The target is a DUF2889 domain-containing protein from Pseudomonadota; the sequence shown may be one domain of it. The binder is a 74-residue minibinder.

Target sequence: MSAANILPGFRRRFIVRPLPGRVESDVEDDYHCMGIILHHAHGVATRVEATMRRVPWTTCPGAAAVIQRTFTGVALAGFVQRGEKLSNCTHLFDLALLAAAHAYDDAPTVYDILVSDPVDDVVQAELRLGGRAVMAWTLSRGAFTAPDALAGMRLDQIGPWISGLGPAEREWARLLRWGTMLAHGRVVAFEKRTDKSRLPLGQCYTFQPETVPEARYVTGTTRDFNSGPGPLAGLDGSAPSAEQP

Starting binder sequence: SEEELDKILNKSPKEAYEYIKRVVDSNDKTKIKEIADYLYRNQSLKKEIVKYVDKNKLDDSPFSVLYIYFILFN

Predicted complex (target, then binder):
Amino acid sequence: MSAANILPGFRRRFIVRPLPGRVESDVEDDYHCMGIILHHAHGVATRVEATMRRVPWTTCPGAAAVIQRTFTGVALAGFVQRGEKLSNCTHLFDLALLAAAHAYDDAPTVYDILVSDPVDDVVQAELRLGGRAVMAWTLSRGAFTAPDALAGMRLDQIGPWISGLGPAEREWARLLRWGTMLAHGRVVAFEKRTDKSRLPLGQCYTFQPETVPEARYVTGTTRDFNSGPGPLAGLDGSAPSAEQP
Amino acid sequence: SEEELDKILNKSPKEAYEYIKRVVDSNDKTKIKEIADYLYRNQSLKKEIVKYVDKNKLDDSPFSVLYIYFILFN
């Protein structure tokens, strides 16, 4: 069944805009609003700029320098093979992959993700491309129940299935899987800070040994897009900024 | 194990919270991951425990740790 675009849940939108000599790649969801400008010439990234408009941790803006170092000088066709995702903000890394994949498209790509809040441990997730549903799945108790090809698997077990998909569907599946995982945060109150030293070090930029002691949750950064304008509603011409308390 | 988590986390919201907080406070990374995965598979139970924590105005930071572990290891 198509995912519940009218159900309360987690919402995440990507807009990827290829332009002459550059790609603007942006994401917004309940917890994040950020973007990348990927500059390129002759099939190679010449500069990668990142804007962290709304982020949940005070150390997240430091990731902009890392993504620039990771991809500057890299052939666009090689982005998907580039390691170092765990050294980066995973959201910026995904934006860079999208930017490279769509750099020569003749029109923008718009993805919308909805992941419903759990009801009796059932979660529905849907990805729309340009407003049309192109991928959806259902989980019960953390295991897929639909589509049949995934039945009984967990989110961490679907990598081989994703690898067997065509290029477009691999992109869709990666975005929807990540969105499905992120949506679990709606059960958790992010407004409380925690001692980050208890986390596995080296798993992403904010949780590196050198950044974890400085990390603080930024109050007021969580959004609920189930009413009012959706994610990235005012994107075109947006000034970079995150409101600071 | 999952059998042990079934018993401990389903006794009562109070006992589940106390166990979760003890594990998180001890920084037992293996058990933290096990609990995080278990609660993702049992989100109705997680919601009941969180509701108990909110109603009694208890420290809910252990659940932020659990969520981050879930995100980082999946």

Every structure and every binding effect described here is a computer prediction, and none has been measured.

## Round 1: Tyr40Phe and Ile71Ser

Together, binder mutations Tyr40Phe in helix 3 and Ile71Ser in helix 5 are predicted to be deleterious relative to the starting design. Tyr40Phe removes only a hydroxyl and keeps the ring, whereas Ile71Ser swaps a greasy branched side chain for a small polar one. Neither the starting design nor the variant has a dependable predicted placement on the target, so no contact can be held responsible. The starting design remains the best design so far.

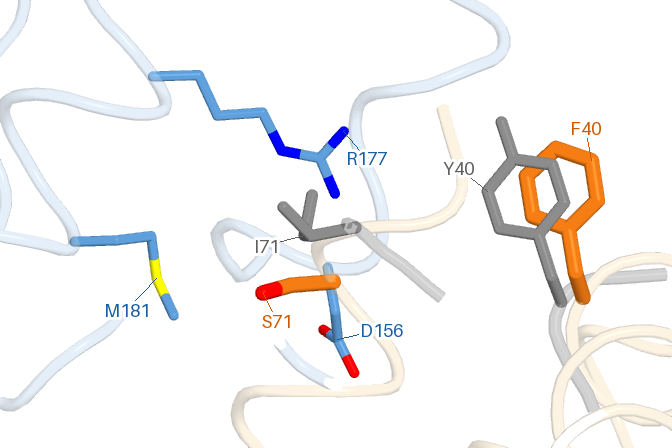
Binder mutations Tyr40Phe and Ile71Ser near target Asp156, Arg177 and Met181, with the old side chains in gray, the new ones in orange and the target's residues in blue; the old binder is laid onto the new pose. Here and below, any dashes link polar atoms that lie close in one sampled model; the text goes by what most predictions agree on, which may be fewer bonds.

## Round 2: Tyr40Gln and Phe73Tyr

The pair Tyr40Gln and Phe73Tyr underperforms the starting design in silico. On helix 3, Gln40 gives up an aromatic ring for a flexible amide; on helix 5, Tyr73 keeps its ring and gains a hydroxyl. The binding pose is uncertain both before and after, so the contacts cannot say which change matters, and neither is kept.

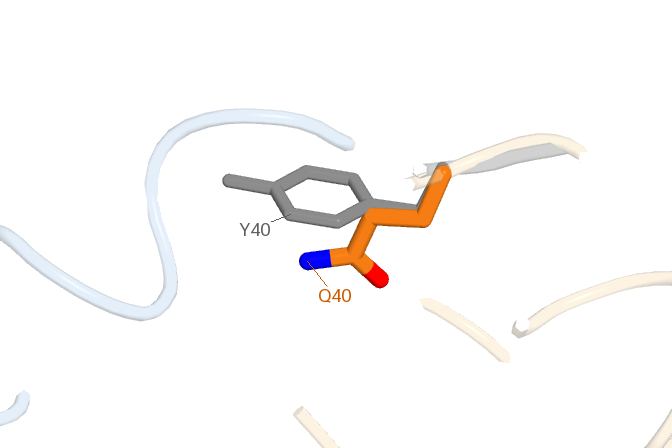
Binder mutation Tyr40Gln, with the old binder laid onto the new pose and no target residue close enough to be drawn.

## Round 3: Asp25Gly and Arg41Lys

With Asp25Gly in helix 2 and Arg41Lys in helix 3, the binder is inferior by the score to the starting design, which stays in place. Arg41Lys preserves the positive charge but loses the broad, flat guanidinium group. Asp25Gly removes a negative charge, and glycine also tends to loosen a helix, which may contribute to the poorer result. Without a reliable pose on either side of the comparison, that remains a guess.

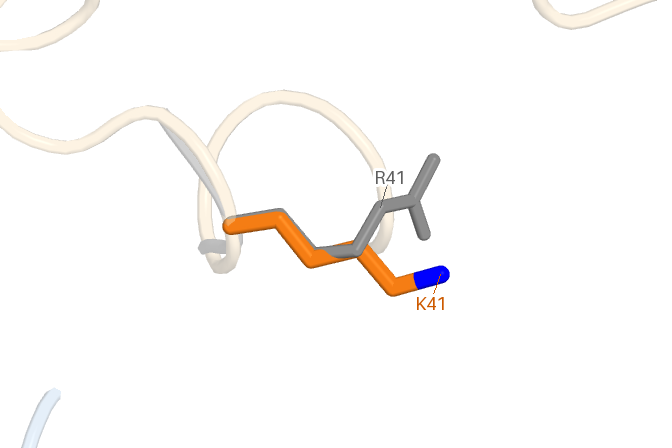
Binder mutation Arg41Lys, with the old binder laid onto the new pose and no target residue close enough to be drawn.

## Round 4: Tyr69Gln and Leu72Val

Two helix 5 mutations, Tyr69Gln and Leu72Val, are predicted to be harmful together. The first replaces an aromatic side chain with a polar one; the second trims a hydrophobic side chain while keeping its character. Both reduce hydrophobic surface, a plausible cause of the drop, but the model commits to no clear binding mode before or after. The starting design is still the one to beat.

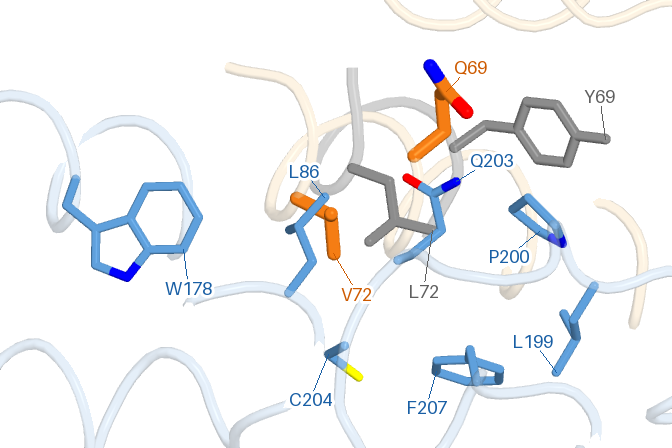
Binder mutations Tyr69Gln and Leu72Val near target Leu86, Trp178, Leu199, Pro200, Gln203, Cys204 and Phe207.

## Round 5: Asp25Met and Tyr40Arg

Asp25Met in helix 2 and Tyr40Arg in helix 3 make a combination that scores below the starting design. Position 25 goes from negatively charged to hydrophobic, while position 40 goes from aromatic to positively charged. These are drastic changes of character, yet neither binder has a trustworthy predicted interface, and the loss cannot be divided between them. Both mutations are dropped.

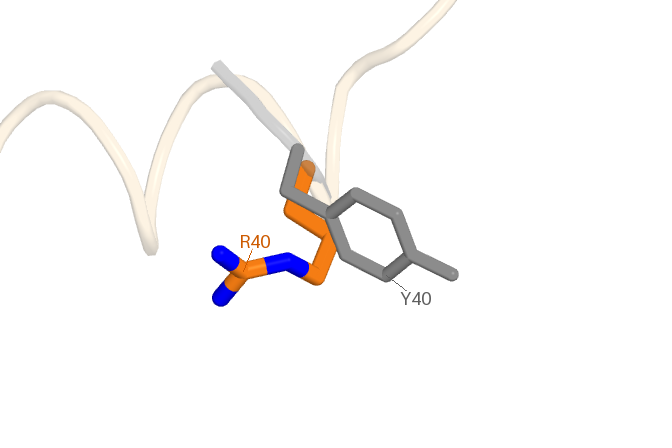
Binder mutation Tyr40Arg, with the old binder laid onto the new pose and no target residue close enough to be drawn.

## Round 6: Lys29Ser and Tyr67Phe

Lys29Ser in helix 3 and Tyr67Phe in helix 5 are jointly predicted to be deleterious. Lys29Ser removes a long, positively charged side chain; Tyr67Phe removes a single hydroxyl, and with it the side chain's ability to hydrogen-bond. Since the placement of both binders is in doubt, the contacts offer no explanation. The starting design carries forward unchanged.

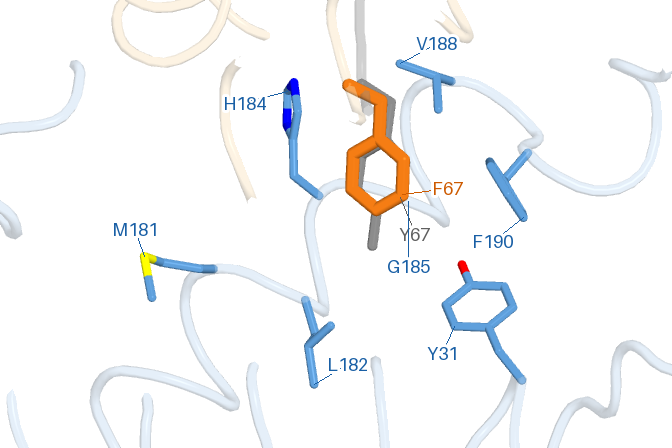
Binder mutation Tyr67Phe near target Tyr31, Met181, Leu182, His184, Gly185, Val188 and Phe190.

## Round 7: Phe63Tyr and Phe70Met

On helix 5, Phe63Tyr and Phe70Met together underperform the starting design in silico. Tyr63 adds a polar group to a retained ring, while Met70 exchanges a rigid ring for a flexible hydrophobic chain. The prediction does not fix a binding mode for either version, leaving the cause open. Neither mutation is adopted.

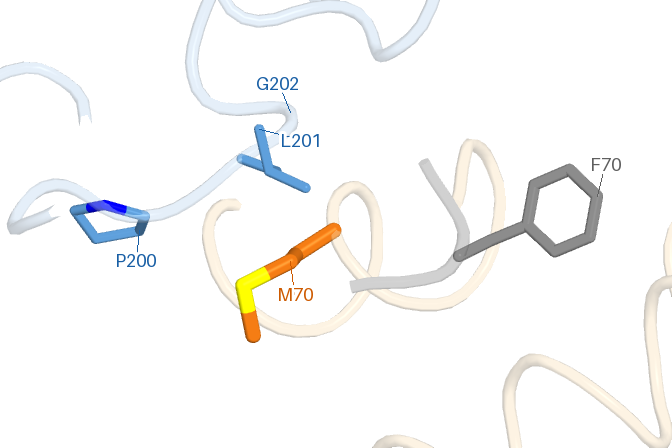
Binder mutation Phe70Met near target Pro200, Leu201 and Gly202, with the old binder laid onto the new pose.

## Round 8: Gln43Met and Phe63Glu

The mutations Gln43Met in helix 4 and Phe63Glu in helix 5 give a binder that is inferior by the score. Met43 has similar length to glutamine but cannot offer its amide hydrogen bonds. Glu63 puts a charge where there was an aromatic ring, which could disturb the binder's own packing if that ring is buried. No firm pose exists to test the idea, and the starting design stands.

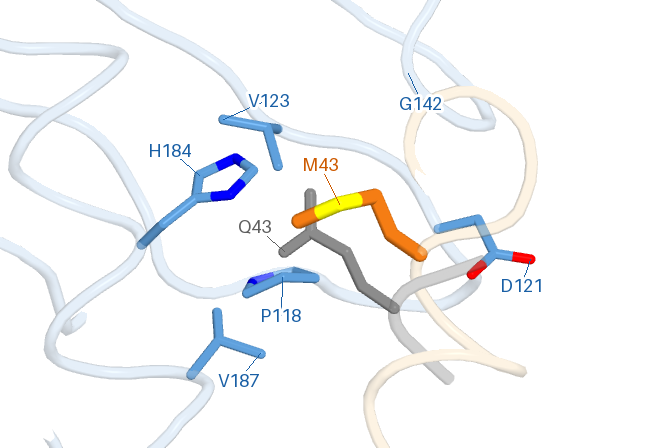
Binder mutation Gln43Met near target Pro118, Asp121, Val123, Gly142, His184 and Val187.

## Round 9: Lys46Glu and Leu72Phe

Lys46Glu in helix 4 and Leu72Phe in helix 5 are predicted to be strongly beneficial together. The old binder has no dependable pose, but the new one does. In it, Glu46 hydrogen-bonds to target His184 and lies against Val188, while Phe72 packs against Trp178, Gln203 and Phe207. An aromatic side chain probably suits this partly aromatic surface, though the round does not separate the two contributions. Both mutations enter the best design so far.

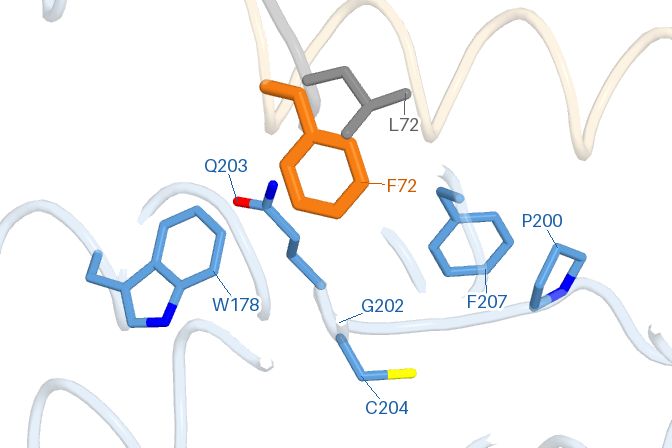
Binder mutation Leu72Phe near target Trp178, Pro200, Gly202, Gln203, Cys204 and Phe207.

## Round 10: Asp60Ser and Val65Thr

Asp60Ser and Val65Thr, both in helix 5, outperform the best design so far in silico by a clear margin. Asp60 forms a salt bridge with target Arg193; Ser60 gives that up but still touches Arg193 and hydrogen-bonds to it. Val65 has no steady target contact, whereas Thr65 packs against Arg198 and its side chain hydrogen-bonds to that residue's backbone. This new polar contact may outweigh the lost salt bridge. Nearby, Ser61 gains contact with Lys196 and Ser64 with Arg193, while Phe72 loses Trp178. Both mutations are carried forward, their separate effects unknown.

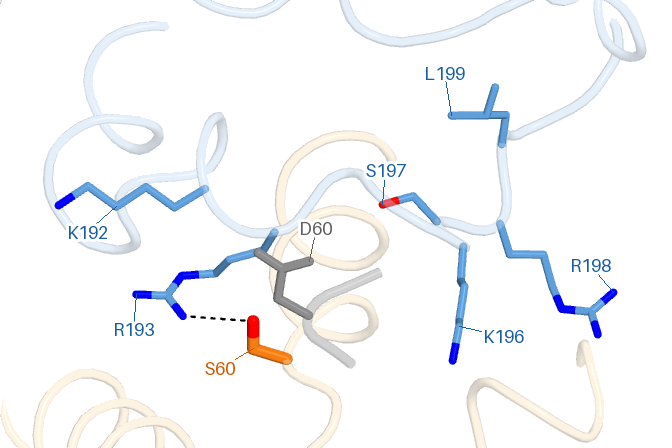
Binder mutation Asp60Ser near target Lys192, Arg193, Lys196, Ser197, Arg198 and Leu199.

## Round 11: Arg41Glu and Phe70Met

Arg41Glu in helix 3 and Phe70Met in helix 5 are predicted to be severely harmful as a pair. Arg41 packs against target Arg141 and sits near Arg154, a pairing of like charges. Glu41 keeps the Arg141 contact and forms a salt bridge with Arg154, which looks favorable on paper. Meanwhile, Phe70 touches Met181 and His184, but Met70 retains only His184. Contacts from Lys47 to Val187, Ser61 to Lys196 and Tyr67 to Leu182 also disappear. The loss of hydrophobic contact may cost more than the salt bridge returns, but the pair cannot be untangled. The best design so far is unchanged.

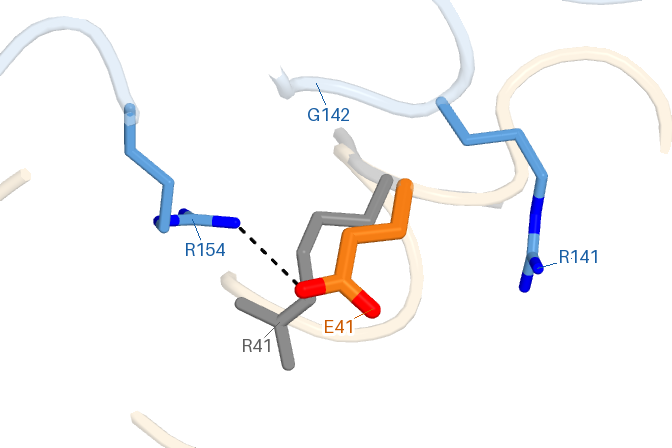
Binder mutation Arg41Glu near target Arg141, Gly142 and Arg154.

## Round 12: Asn42Gln and Phe73Met

The combination of Asn42Gln, in a loop, and Phe73Met, in helix 5, is predicted to be neutral. Asn42 hydrogen-bonds to target Arg141, while the longer Gln42 makes only marginal contact with it. Phe73 packs against Pro200 and Gln203; Met73 keeps Gln203 but loses Pro200. These reductions carry no visible net penalty, perhaps because both contacts are peripheral. With no gain to justify a change, Asn42 and Phe73 remain.

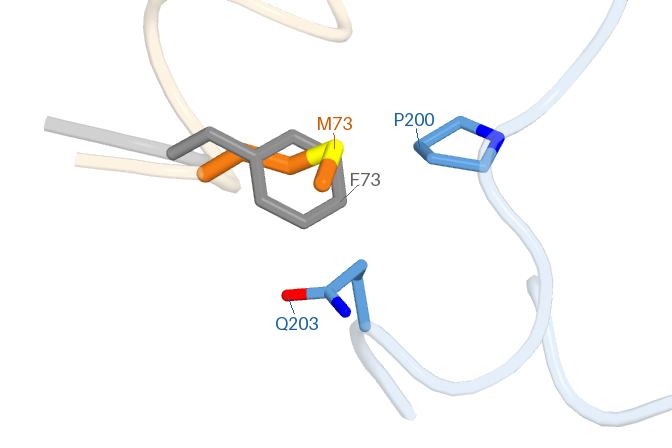
Binder mutation Phe73Met near target Pro200 and Gln203.

## Round 13: Gln43Tyr and Asn74Phe

Gln43Tyr in helix 4 and Asn74Phe in the C-terminal loop score far below the best design so far. Gln43 packs against target Pro118 and His184, and its backbone hydrogen-bonds to Asp121. Asn74 packs against Asp156 and Met181, with a backbone hydrogen bond to Arg177. After the mutations, the model no longer gives a dependable pose. Both new side chains are bulky and aromatic, so poor fit is a reasonable suspicion at either site, but the result does not say which one is at fault. Neither is retained.

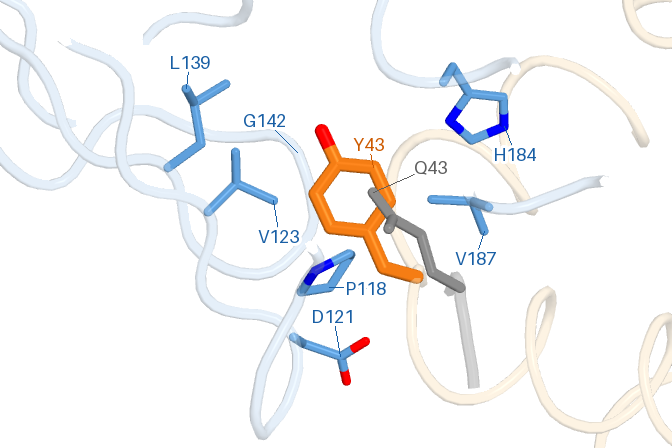
Binder mutation Gln43Tyr near target Pro118, Asp121, Val123, Leu139, Gly142, His184 and Val187.

## Round 14: Ser64Gly and Ile68Met

Ser64Gly and Ile68Met, both in helix 5, are together superior by the score to the best design so far. Ser64 packs against target Arg193 and Thr194 and hydrogen-bonds to Ser197; Gly64 leaves only faint contact with Phe190, Arg193 and Ser197. Ile68 touches Trp57, Pro200 and Phe207, whereas Met68 exchanges Trp57 for Phe190 and keeps the other two. Ser61 also gains a backbone hydrogen bond to Ser197. Methionine's flexible, unbranched chain may adapt well to this hydrophobic patch, although the benefit belongs to the pair. Both mutations join the best design so far.

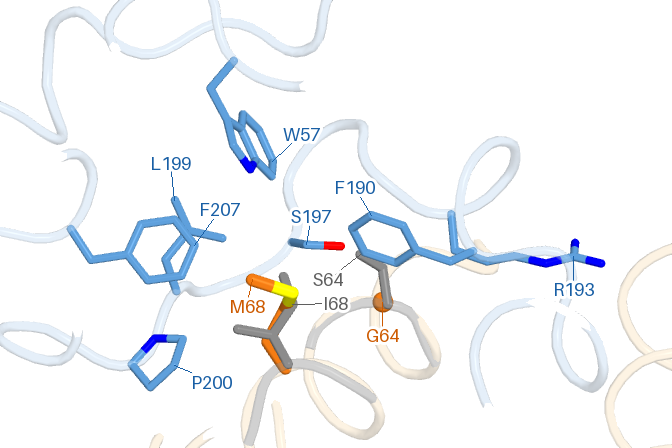
Binder mutations Ser64Gly and Ile68Met near target Trp57, Phe190, Arg193, Ser197, Leu199, Pro200 and Phe207.

## Round 15: Arg41Phe and Gln43Asn

Arg41Phe in helix 3 and Gln43Asn in helix 4 are predicted to be strongly deleterious in combination. Phe41 removes the like-charge approach to target Arg154 and still packs against it, but trades Arg141 for Gly142. Asn43, one carbon shorter than glutamine, only grazes Pro118, Asp121 and His184, and the backbone hydrogen bond to Asp121 is lost. That shorter reach may explain part of the decline. Around Arg198, Val24 and Asp25 lose backbone hydrogen bonds, although Asp25 gains a salt bridge. The best design so far keeps Arg41 and Gln43.

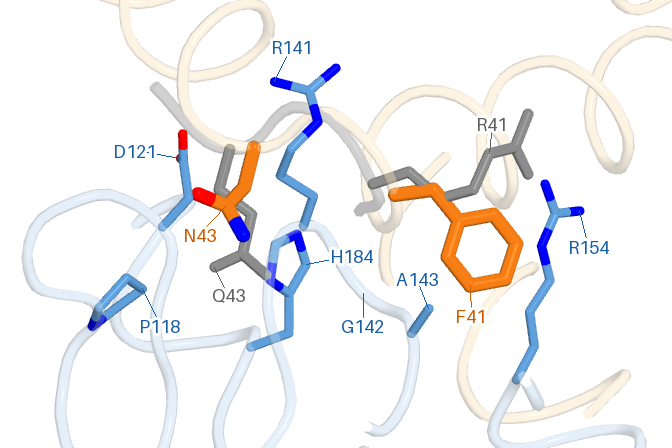
Binder mutations Arg41Phe and Gln43Asn near target Pro118, Asp121, Arg141, Gly142, Ala143, Arg154 and His184.

## Round 16: Glu46Lys and Phe72Leu

Glu46Lys in helix 4 and Phe72Leu in helix 5, made together, underperform the best design so far by a wide margin in silico. Lys46 still hydrogen-bonds to target His184 but no longer touches Val188. Leu72 keeps Gln203 and Phe207, gains Pro200 and loses Cys204. The missing aromatic ring at position 72 is one likely contributor. Elsewhere, Val24 and Asp25 lose their backbone hydrogen bonds to Arg198, and Gln43 loses Pro118. The two mutations are rejected together, so their individual costs stay unresolved.

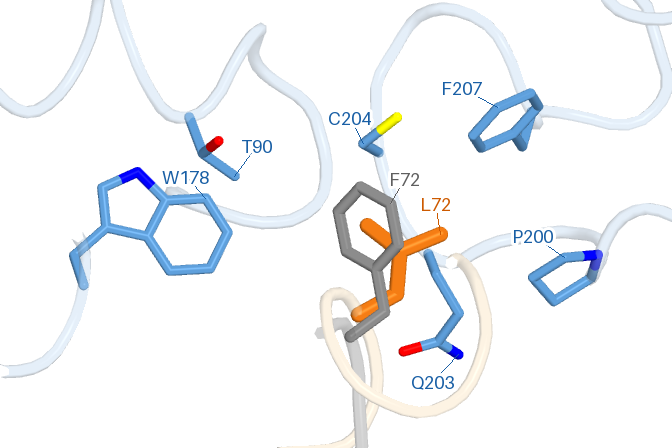
Binder mutation Phe72Leu near target Thr90, Trp178, Pro200, Gln203, Cys204 and Phe207.

## The best design overall

The overall best is the binder from Round 14. It combines Lys46Glu, Asp60Ser, Ser64Gly, Val65Thr, Ile68Met and Leu72Phe, and its predicted standing is far above that of the starting design.

Final binder sequence: SEEELDKILNKSPKEAYEYIKRVVDSNDKTKIKEIADYLYRNQSLEKEIVKYVDKNKLDSSPFGTLYMYFIFFN

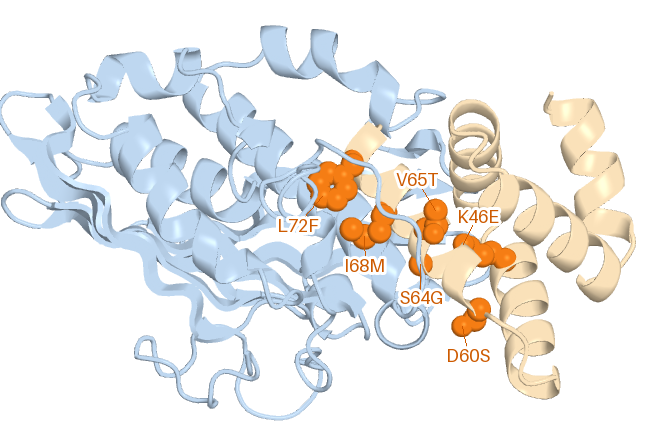
The whole final complex, with the target in pale blue, the binder in pale orange and the side chains that differ from the start as orange spheres.

## What this target wants from a binder

The predictions favor a hydrophobic, largely aromatic helix 5 against this target. In the final model, Tyr67, Met68, Phe70, Ile71, Phe72 and Phe73 cover a surface that includes target Trp178, Met181, Leu182, Phe190, Pro200 and Phe207. Position 72 has the most consistent record: phenylalanine appears in the large gain, while valine and leucine appear in losing pairs. Methionine looks suitable at 68 but not at 70, where it is in two losing pairs. Position 73 seems more tolerant, since methionine there is neutral alongside Asn42Gln.

The rim of the site calls for modest polar side chains. Ser60 and Thr65 hydrogen-bond near the positively charged stretch around target Arg193 and Arg198, and they do better as a pair than Asp60 and Val65. An acidic residue is therefore not automatically the best answer to a basic surface.

On helix 4, glutamine is the safest choice at 43: methionine, tyrosine and asparagine all appear in losing pairs. Glutamate is favored at 46, where it meets His184 and Val188, though each test of it also changes position 72. On helix 3, keeping Tyr40 and Arg41 is the cautious course, as every replacement tried at either position comes with a loss. Arg41 is instructive because it persists despite its like-charged neighbor, and neither a salt bridge nor a neutral ring rescues the variants that replace it.

What to avoid, then, is thinning the hydrophobic face of helix 5, crowding or shortening position 43, and judging a mutation by one attractive new contact. Because every round changes two residues, these lessons are strongest where several rounds agree, and single mutations would be needed to confirm the rest.